Antibody variants against an S-type pyocin family protein

The starting design is an antibody Fv set against a mostly helical face of an S-type pyocin family protein from Caulobacteraceae. All structures and effects on binding described here are computed by a structure prediction model, not measured in a laboratory.

Target: MLTASRRETVDDKIARLYQRNGADFGAGSAEDYLDKVTAFTAKPPRDAETVKRPNGDTLIYQASTNTFAVVARDGTPRTMFKPTTGADYWAEQKTAAPRFGQRRQSTPTAG

Starting design: VH: QVQLVQSGAEVKKPGASVKVSCKASGYDSDNLNINWMRQAPGQGLEWMGWIIKAFGSATYADKFQGRVTFTLDTSISTAYMELSRLRSDDTAVYYCARTGRIGGSLMAYWGQGTLVTVSS VL: DVVMTQSPLSLPVTLGQPASISCRSSQSLLLKKGNNALHWYLQKPGQSPQLLIYLASNRASGVPDRFSGSGSGTDFTLKISRVEAEDVGVYYCMQVLHVPRTFGQGTKLEIK

Predicted starting complex, target first:
Amino acid sequence: MLTASRRETVDDKIARLYQRNGADFGAGSAEDYLDKVTAFTAKPPRDAETVKRPNGDTLIYQASTNTFAVVARDGTPRTMFKPTTGADYWAEQKTAAPRFGQRRQSTPTAG
Amino acid sequence: QVQLVQSGAEVKKPGASVKVSCKASGYDSDNLNINWMRQAPGQGLEWMGWIIKAFGSATYADKFQGRVTFTLDTSISTAYMELSRLRSDDTAVYYCARTGRIGGSLMAYWGQGTLVTVSS
Amino acid sequence: DVVMTQSPLSLPVTLGQPASISCRSSQSLLLKKGNNALHWYLQKPGQSPQLLIYLASNRASGVPDRFSGSGSGTDFTLKISRVEAEDVGVYYCMQVLHVPRTFGQGTKLEIK
């Protein structure tokens, strides 16, 4: 499977997620970070709020630790981080537009 | 405590394949995010790649791409590394390793190593 | 690939004296919030490697406080304040940010 095209692999995505988000959770390595994401998304804390997107993604937010995560329908972790705007970020995510390329209910003009 | 126990030493001829097992036992033995390393006699450590259970996928260092396969059998908490088309410079001790935590501090758990000797 | 360069490669030390090992990375290992994705391992004779220091400066569980790590970005140091007989072995730095993960060449610590 050798081509001239760039290889954007699962390991490239893992490296970016760890570099971006690992420090938020004191992760000592990419796999330590992924263990934390898996633990959080597989059994969300009782005080976490959960929303399902139309594409099957599950969004999870725990206000007490300012922890936001996204997991795919099949359980594959997509991301976990601490949003800089905290609960405002979560509120925005609950009302965000559908998947890319789909029609929205309205154009956001007043927020 | 987590313990990683590897299969025994192997002697192979050039062109053959070898499959090394790595069985996890003890606390948290279902965490199968496993790194594979090797160490040629008298040489340093070399990372071969890893397999991540959550993604169901493996990453291989480019040097081994096309010759190595990592798999998991989660029913027996065992990871496998298979290296094909062996050459004499594949003679090395092969290690599996993972991380975990005790009291918030990071730990590394390494298997005992598996010597693979490739000679004609 | 990220090249990890250790110095010295051979380190004879008098028992009870300090030791210092340098590790330089060809690319930055700096993470957000000031952490660095650099580990130190010790491989004692006939044994599997053991983790000493993670994220450049944190001691792993059970590691004596005579071991310390420092550095940021591309330059890192492992220090042993007073070398003991049990510290003999080969020390490796390992970067865990970039794929493939890579080790330094190793530093063999021996008692004079």

Numbering is sequential along each chain. H: and L: mark the binder's heavy and light chains, and unprefixed residues belong to the target. H:Trp50 and H:Phe55 cover a nonpolar patch around Ile14, heavy-chain asparagines hydrogen-bond to Glu31 and Asp35, and the light chain lies over Tyr18 and Gly28. Each variant is compared with its parent, the best design so far.

L:Leu31, in CDR-L1, rests on Tyr18. Is binding lower or higher after L:p.Leu31Arg?

Prediction: Lower. No reliable pose emerges, but a charged side chain probably suits the aromatic ring less well than leucine does.

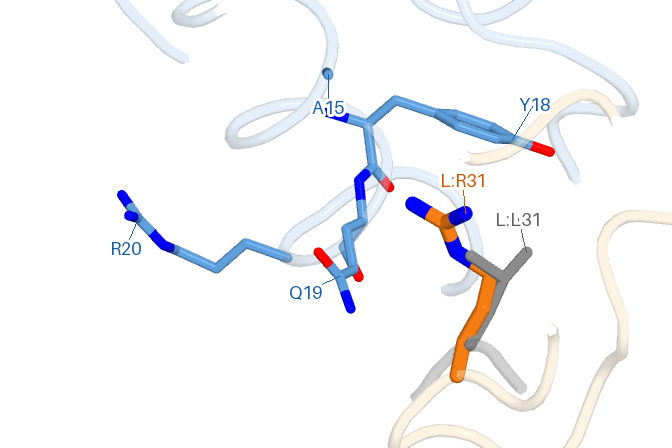
L:p.Leu31Arg overlaid on the parent's pose, with the old side chain gray, the new one orange, and target residues including Tyr18 and Gln19 blue. Each close-up shows one of several predicted models, with close polar atoms joined by dashes; some don't hold up in repeat predictions, and the text doesn't count them.

H:Phe55, in CDR-H2, contacts Val10, Ile14, Leu34, Thr76 and Pro77. I need a binder at least as good as the parent. Does H:p.Phe55Pro clear that bar?

Prediction: No, it falls short, and its placement is uncertain. Proline likely leaves this patch uncovered and may distort the loop.

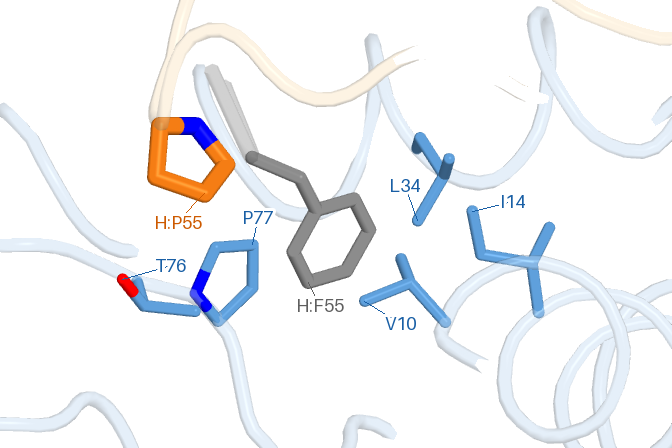
H:p.Phe55Pro on the parent's pose, near Val10, Ile14, Leu34 and Pro77.

H:Leu106, in CDR-H3, lies against Gly28 and Asp32. What would you expect from H:p.Leu106Asp?

Prediction: Expect weaker binding. The model settles on no clear complex, plausibly because Asp32 repels the added negative charge.

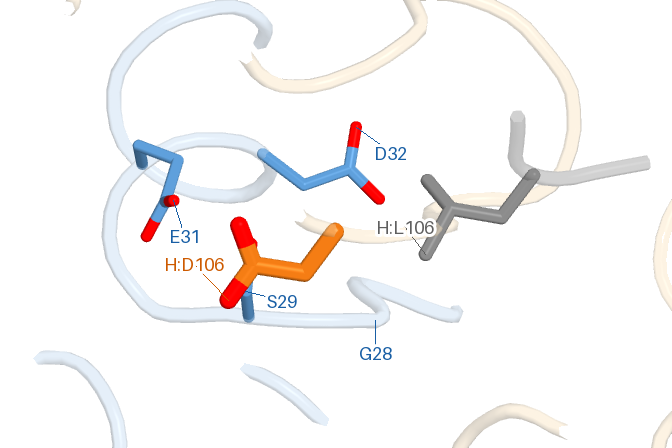
H:p.Leu106Asp on the parent's pose, near Gly28 and Asp32.

H:Asn35, in CDR-H1, hydrogen-bonds to Glu31. Would the binder lose grip with H:p.Asn35His?

Prediction: Yes, its grip would loosen. The pose is unreliable, but the bulkier ring may be unable to reproduce asparagine's hydrogen bond.

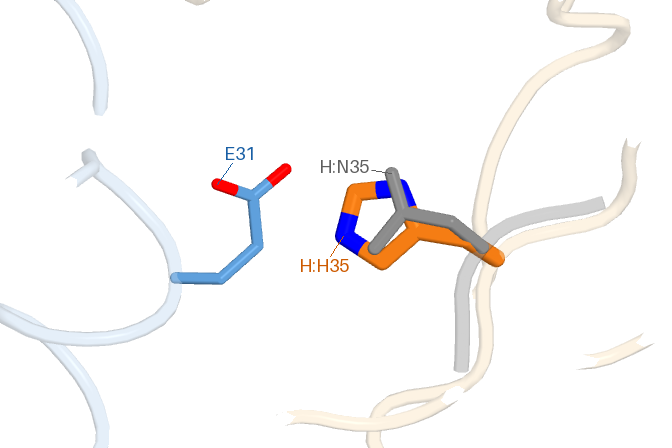
H:p.Asn35His beside Glu31.

L:Leu55, in CDR-L2, sits on Gly28. Suppose L:p.Leu55Tyr were present. Would this be a poorer binder?

Prediction: Yes, a poorer one, with no dependable pose. Glycine allows a close approach, which may leave too little room for tyrosine.

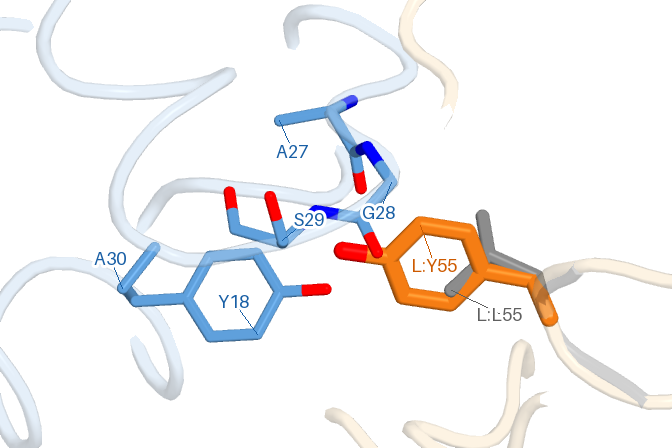
L:p.Leu55Tyr on the parent's pose, near Tyr18 and Gly28.

L:Lys32, in CDR-L1, only grazes Gln19, Arg20 and Ala23. Is binding lower or higher after L:p.Lys32Ser?

Prediction: Lower, and the binder cannot be placed with confidence. The lysine's faint contacts do not explain the loss.

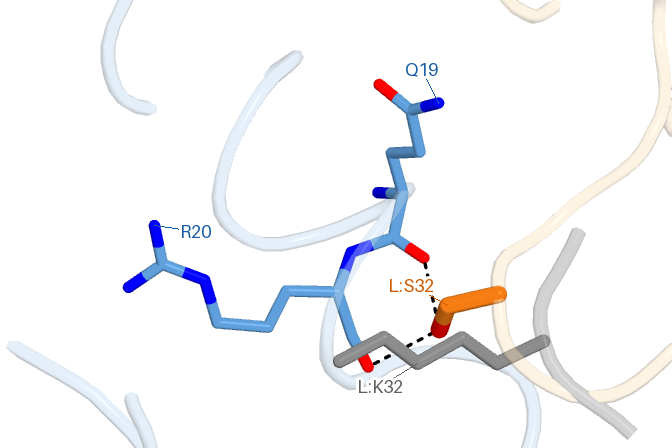
L:p.Lys32Ser beside Gln19 and Arg20.

H:p.Asn35Gln lengthens the side chain that hydrogen-bonds to Glu31. Is this variant at least as good as the parent?

Prediction: No, it falls short and has no clear pose. Glutamine keeps the amide yet fares worse, as histidine does, suggesting that asparagine's short reach matters.

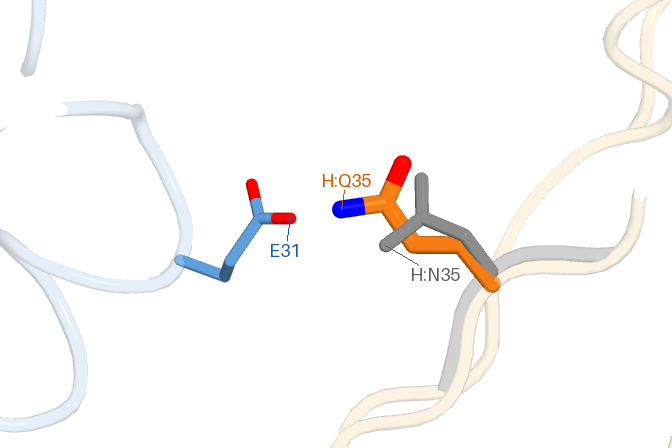
H:p.Asn35Gln on the parent's pose, near Glu31.

H:Asn33, in CDR-H1, hydrogen-bonds to Asp35. What would you expect if H:p.Asn33Tyr were applied?

Prediction: Expect weaker binding. The geometry is uncertain, but a large ring probably sacrifices that bond and crowds the target helix.

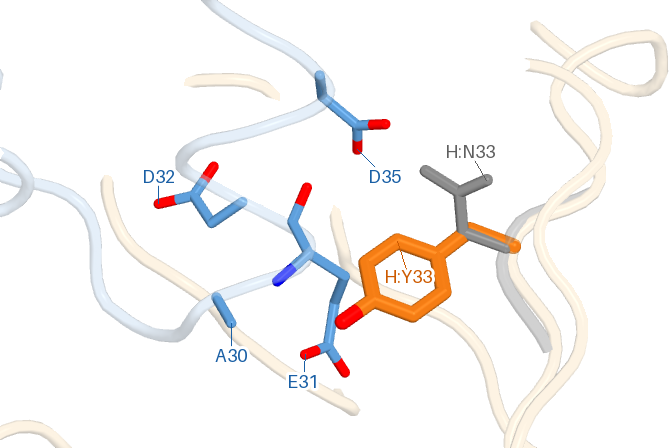
H:p.Asn33Tyr on the parent's pose, near Glu31 and Asp35.

L:p.Leu31Asn replaces the leucine on Tyr18 with an amide of similar size. Would the binder lose grip?

Prediction: Yes, its grip would loosen, leaving no trustworthy pose. With arginine also worse, Tyr18 seems to prefer a nonpolar partner.

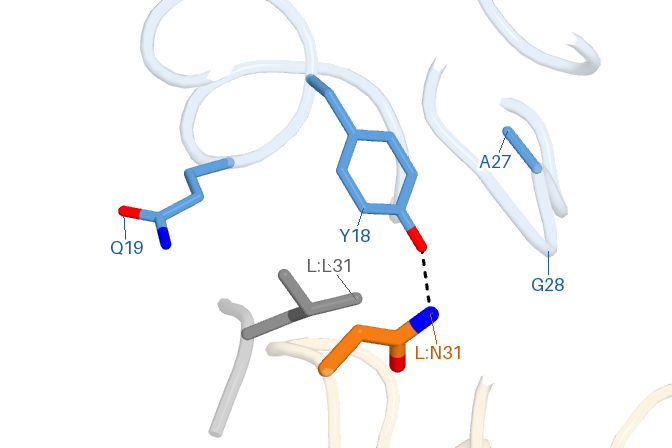
L:p.Leu31Asn beside Tyr18 and Gln19.

H:Arg101, in CDR-H3, hydrogen-bonds to the Gly26 backbone and forms a salt bridge with Asp32, but lies near the similarly charged Lys36. Would H:p.Arg101Tyr make a poorer binder?

Prediction: Yes, a poorer one, whose placement is unresolved. Arginine's two favorable contacts apparently outweigh any repulsion from Lys36.

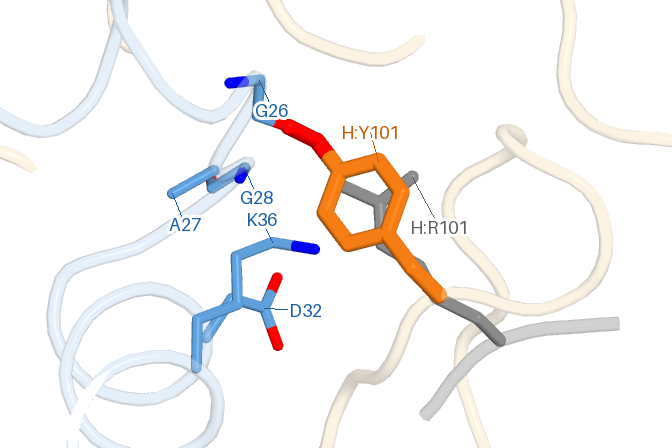
H:p.Arg101Tyr beside Gly26, Asp32 and Lys36.

The parent is still the starting design, where L:Val99 in CDR-L3 brushes Asp11. Is binding lower or higher after L:p.Val99Thr?

Prediction: Higher, and this variant becomes the parent. Threonine also touches Asp11 only lightly, while elsewhere H:Arg98 gains a salt bridge with Asp35 and H:Thr99 a hydrogen bond to Ser29. A hydroxyl may suit the acidic neighbor better than a methyl group, though the local contact does not explain the gain.

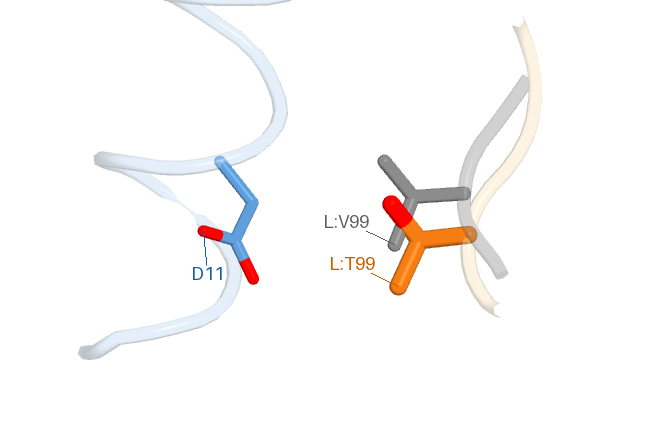
L:p.Val99Thr beside Asp11.

H:Gly56, in CDR-H2, has no consistent contact with the target. I need to match the parent at least. Does H:p.Gly56Arg clear that bar?

Prediction: Yes, and surpasses it, so the mutation is kept. Arginine forms a salt bridge with Asp74 and hydrogen-bonds to its backbone. H:Ser57 now meets Val10, although H:Thr99 loses its bond to Ser29. The long, positive side chain probably helps by reaching an acidic loop residue that glycine cannot.

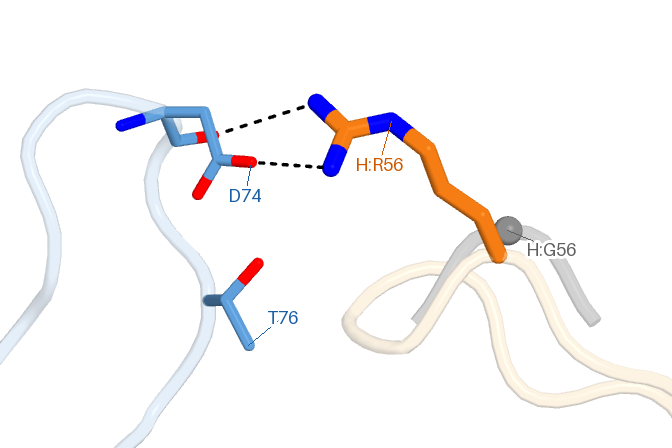
H:p.Gly56Arg beside Asp74 and Thr76.

H:Ala54, in the same CDR, leans on Pro77. What would you expect from H:p.Ala54Gln?

Prediction: Expect stronger binding, and the mutation carries forward. Glutamine retains the Pro77 contact and adds hydrogen bonds to Asp35 and Thr38. Its length likely lets it pack against the target's loop while the amide reaches the helix.

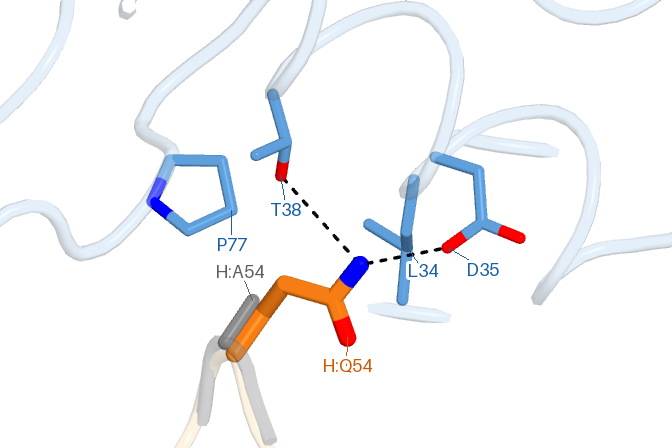
H:p.Ala54Gln beside Asp35, Thr38 and Pro77.

H:Thr99, in CDR-H3, now only skims Ser29, Glu31 and Asp32. If H:p.Thr99Tyr were made, would the binder lose grip?

Prediction: No, its grip would tighten, making this the new parent. Tyrosine settles against Ser29 and Glu31. Filling that space seems to outweigh the loss of a salt bridge between L:Arg101 and Glu31.

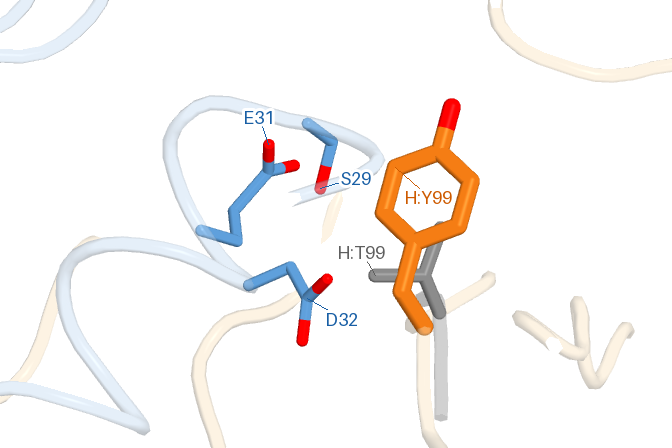
H:p.Thr99Tyr beside Ser29, Glu31 and Asp32.

In this parent, H:Gln54 lies against Leu34 and Pro77 and hydrogen-bonds to Asp35, Thr38 and the Leu34 backbone. Suppose H:p.Gln54Ala were present. Would this be a poorer binder?

Prediction: Yes, a poorer one, so glutamine stays. Alanine retains only Pro77, and H:Ile52 loses contact with Ile14. This supports the inference that glutamine's reach and hydrogen bonds are useful.

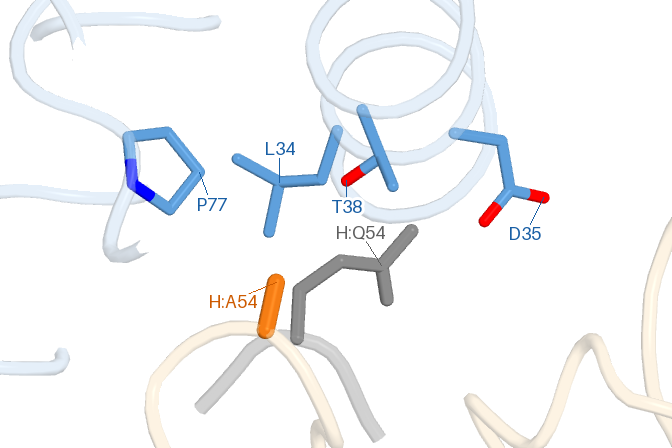
H:p.Gln54Ala beside Leu34, Asp35, Thr38 and Pro77.

H:Thr59, in CDR-H2, rests against Asp11 and hydrogen-bonds to it. Is binding lower or higher after H:p.Thr59Lys?

Prediction: Neither; it is essentially the same, and threonine stays. Lysine keeps the packing and trades the hydrogen bond for a salt bridge. L:Arg101 regains its bridge to Glu31, while H:Gln54 loses its bond to the Leu34 backbone. These exchanges may roughly cancel.

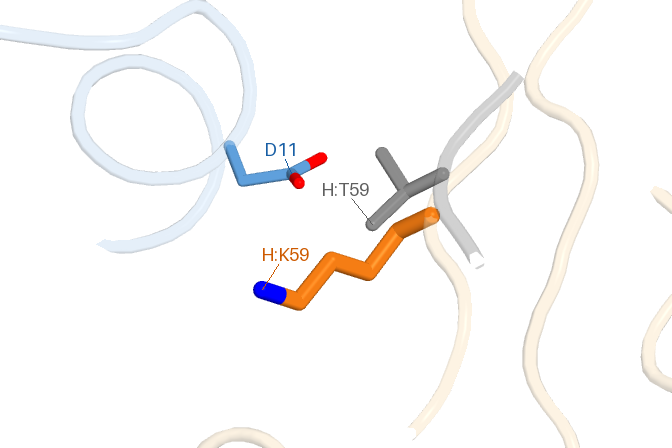
H:p.Thr59Lys beside Asp11.

L:His98, in CDR-L3, makes no lasting contact with the target. Is the L:p.His98Asn variant at least as good as the parent?

Prediction: Yes, it is better, and the mutation is kept. Asparagine hydrogen-bonds to Gln19, as does the backbone of L:Leu97, and the salt bridge from L:Arg101 to Glu31 returns. The smaller amide may let the loop sit more snugly against the helix.

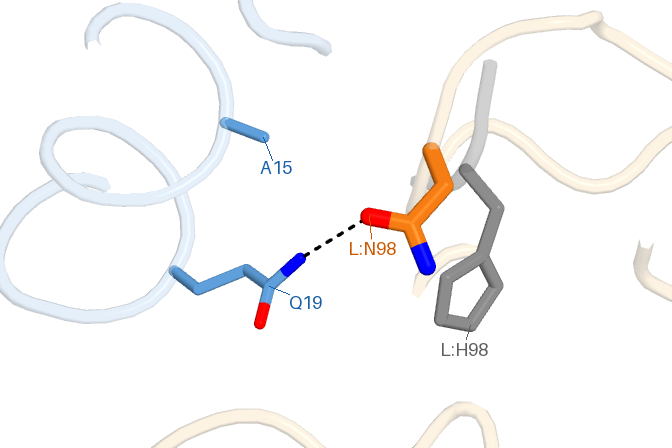
L:p.His98Asn beside Ala15 and Gln19.

The best design overall carries H:p.Ala54Gln + H:p.Gly56Arg + H:p.Thr99Tyr + L:p.His98Asn + L:p.Val99Thr. It is predicted to bind far better than the start, with a confidently modelled interface in which L:Thr99 also hydrogen-bonds to Asp11.

Final design: VH: QVQLVQSGAEVKKPGASVKVSCKASGYDSDNLNINWMRQAPGQGLEWMGWIIKQFRSATYADKFQGRVTFTLDTSISTAYMELSRLRSDDTAVYYCARYGRIGGSLMAYWGQGTLVTVSS VL: DVVMTQSPLSLPVTLGQPASISCRSSQSLLLKKGNNALHWYLQKPGQSPQLLIYLASNRASGVPDRFSGSGSGTDFTLKISRVEAEDVGVYYCMQVLNTPRTFGQGTKLEIK

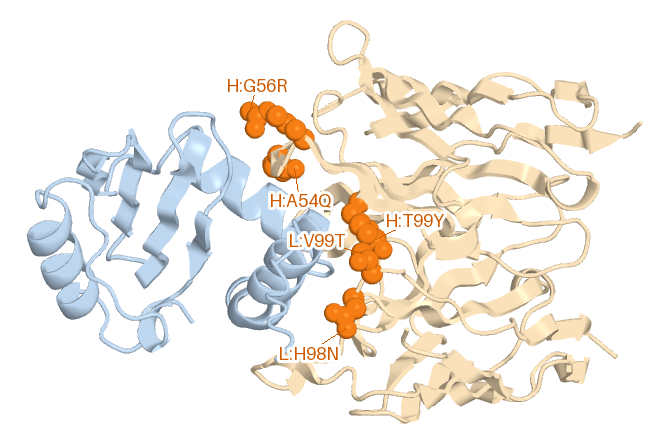
The whole final complex, with the target pale blue, the binder pale orange, and side chains that differ from the start as orange spheres.

The predictions favor a binder that covers this target's nonpolar surfaces: aromatic H:Trp50 and H:Phe55 around Ile14, L:Leu31 on Tyr18, and L:Leu55 and H:Leu106 over Gly28. They also favor the large ring of H:Tyr99 against Ser29 and Glu31.

For the polar and acidic surroundings, they favor hydrogen-bonding side chains of suitable length: short at H:Asn33 and H:Asn35 for Asp35 and Glu31, longer at H:Gln54 for Asp35 and Thr38, and compact at L:Asn98 and L:Thr99 for Gln19 and Asp11. Positive charge suits H:Arg56 and H:Arg101, which reach Asp74 and Asp32, but offers no clear gain over H:Thr59. The predictions argue against polar replacements for L:Leu31, an acid beside Asp32, proline in place of H:Phe55, serine in place of L:Lys32, and extra bulk at H:Asn33, H:Asn35 or L:Leu55.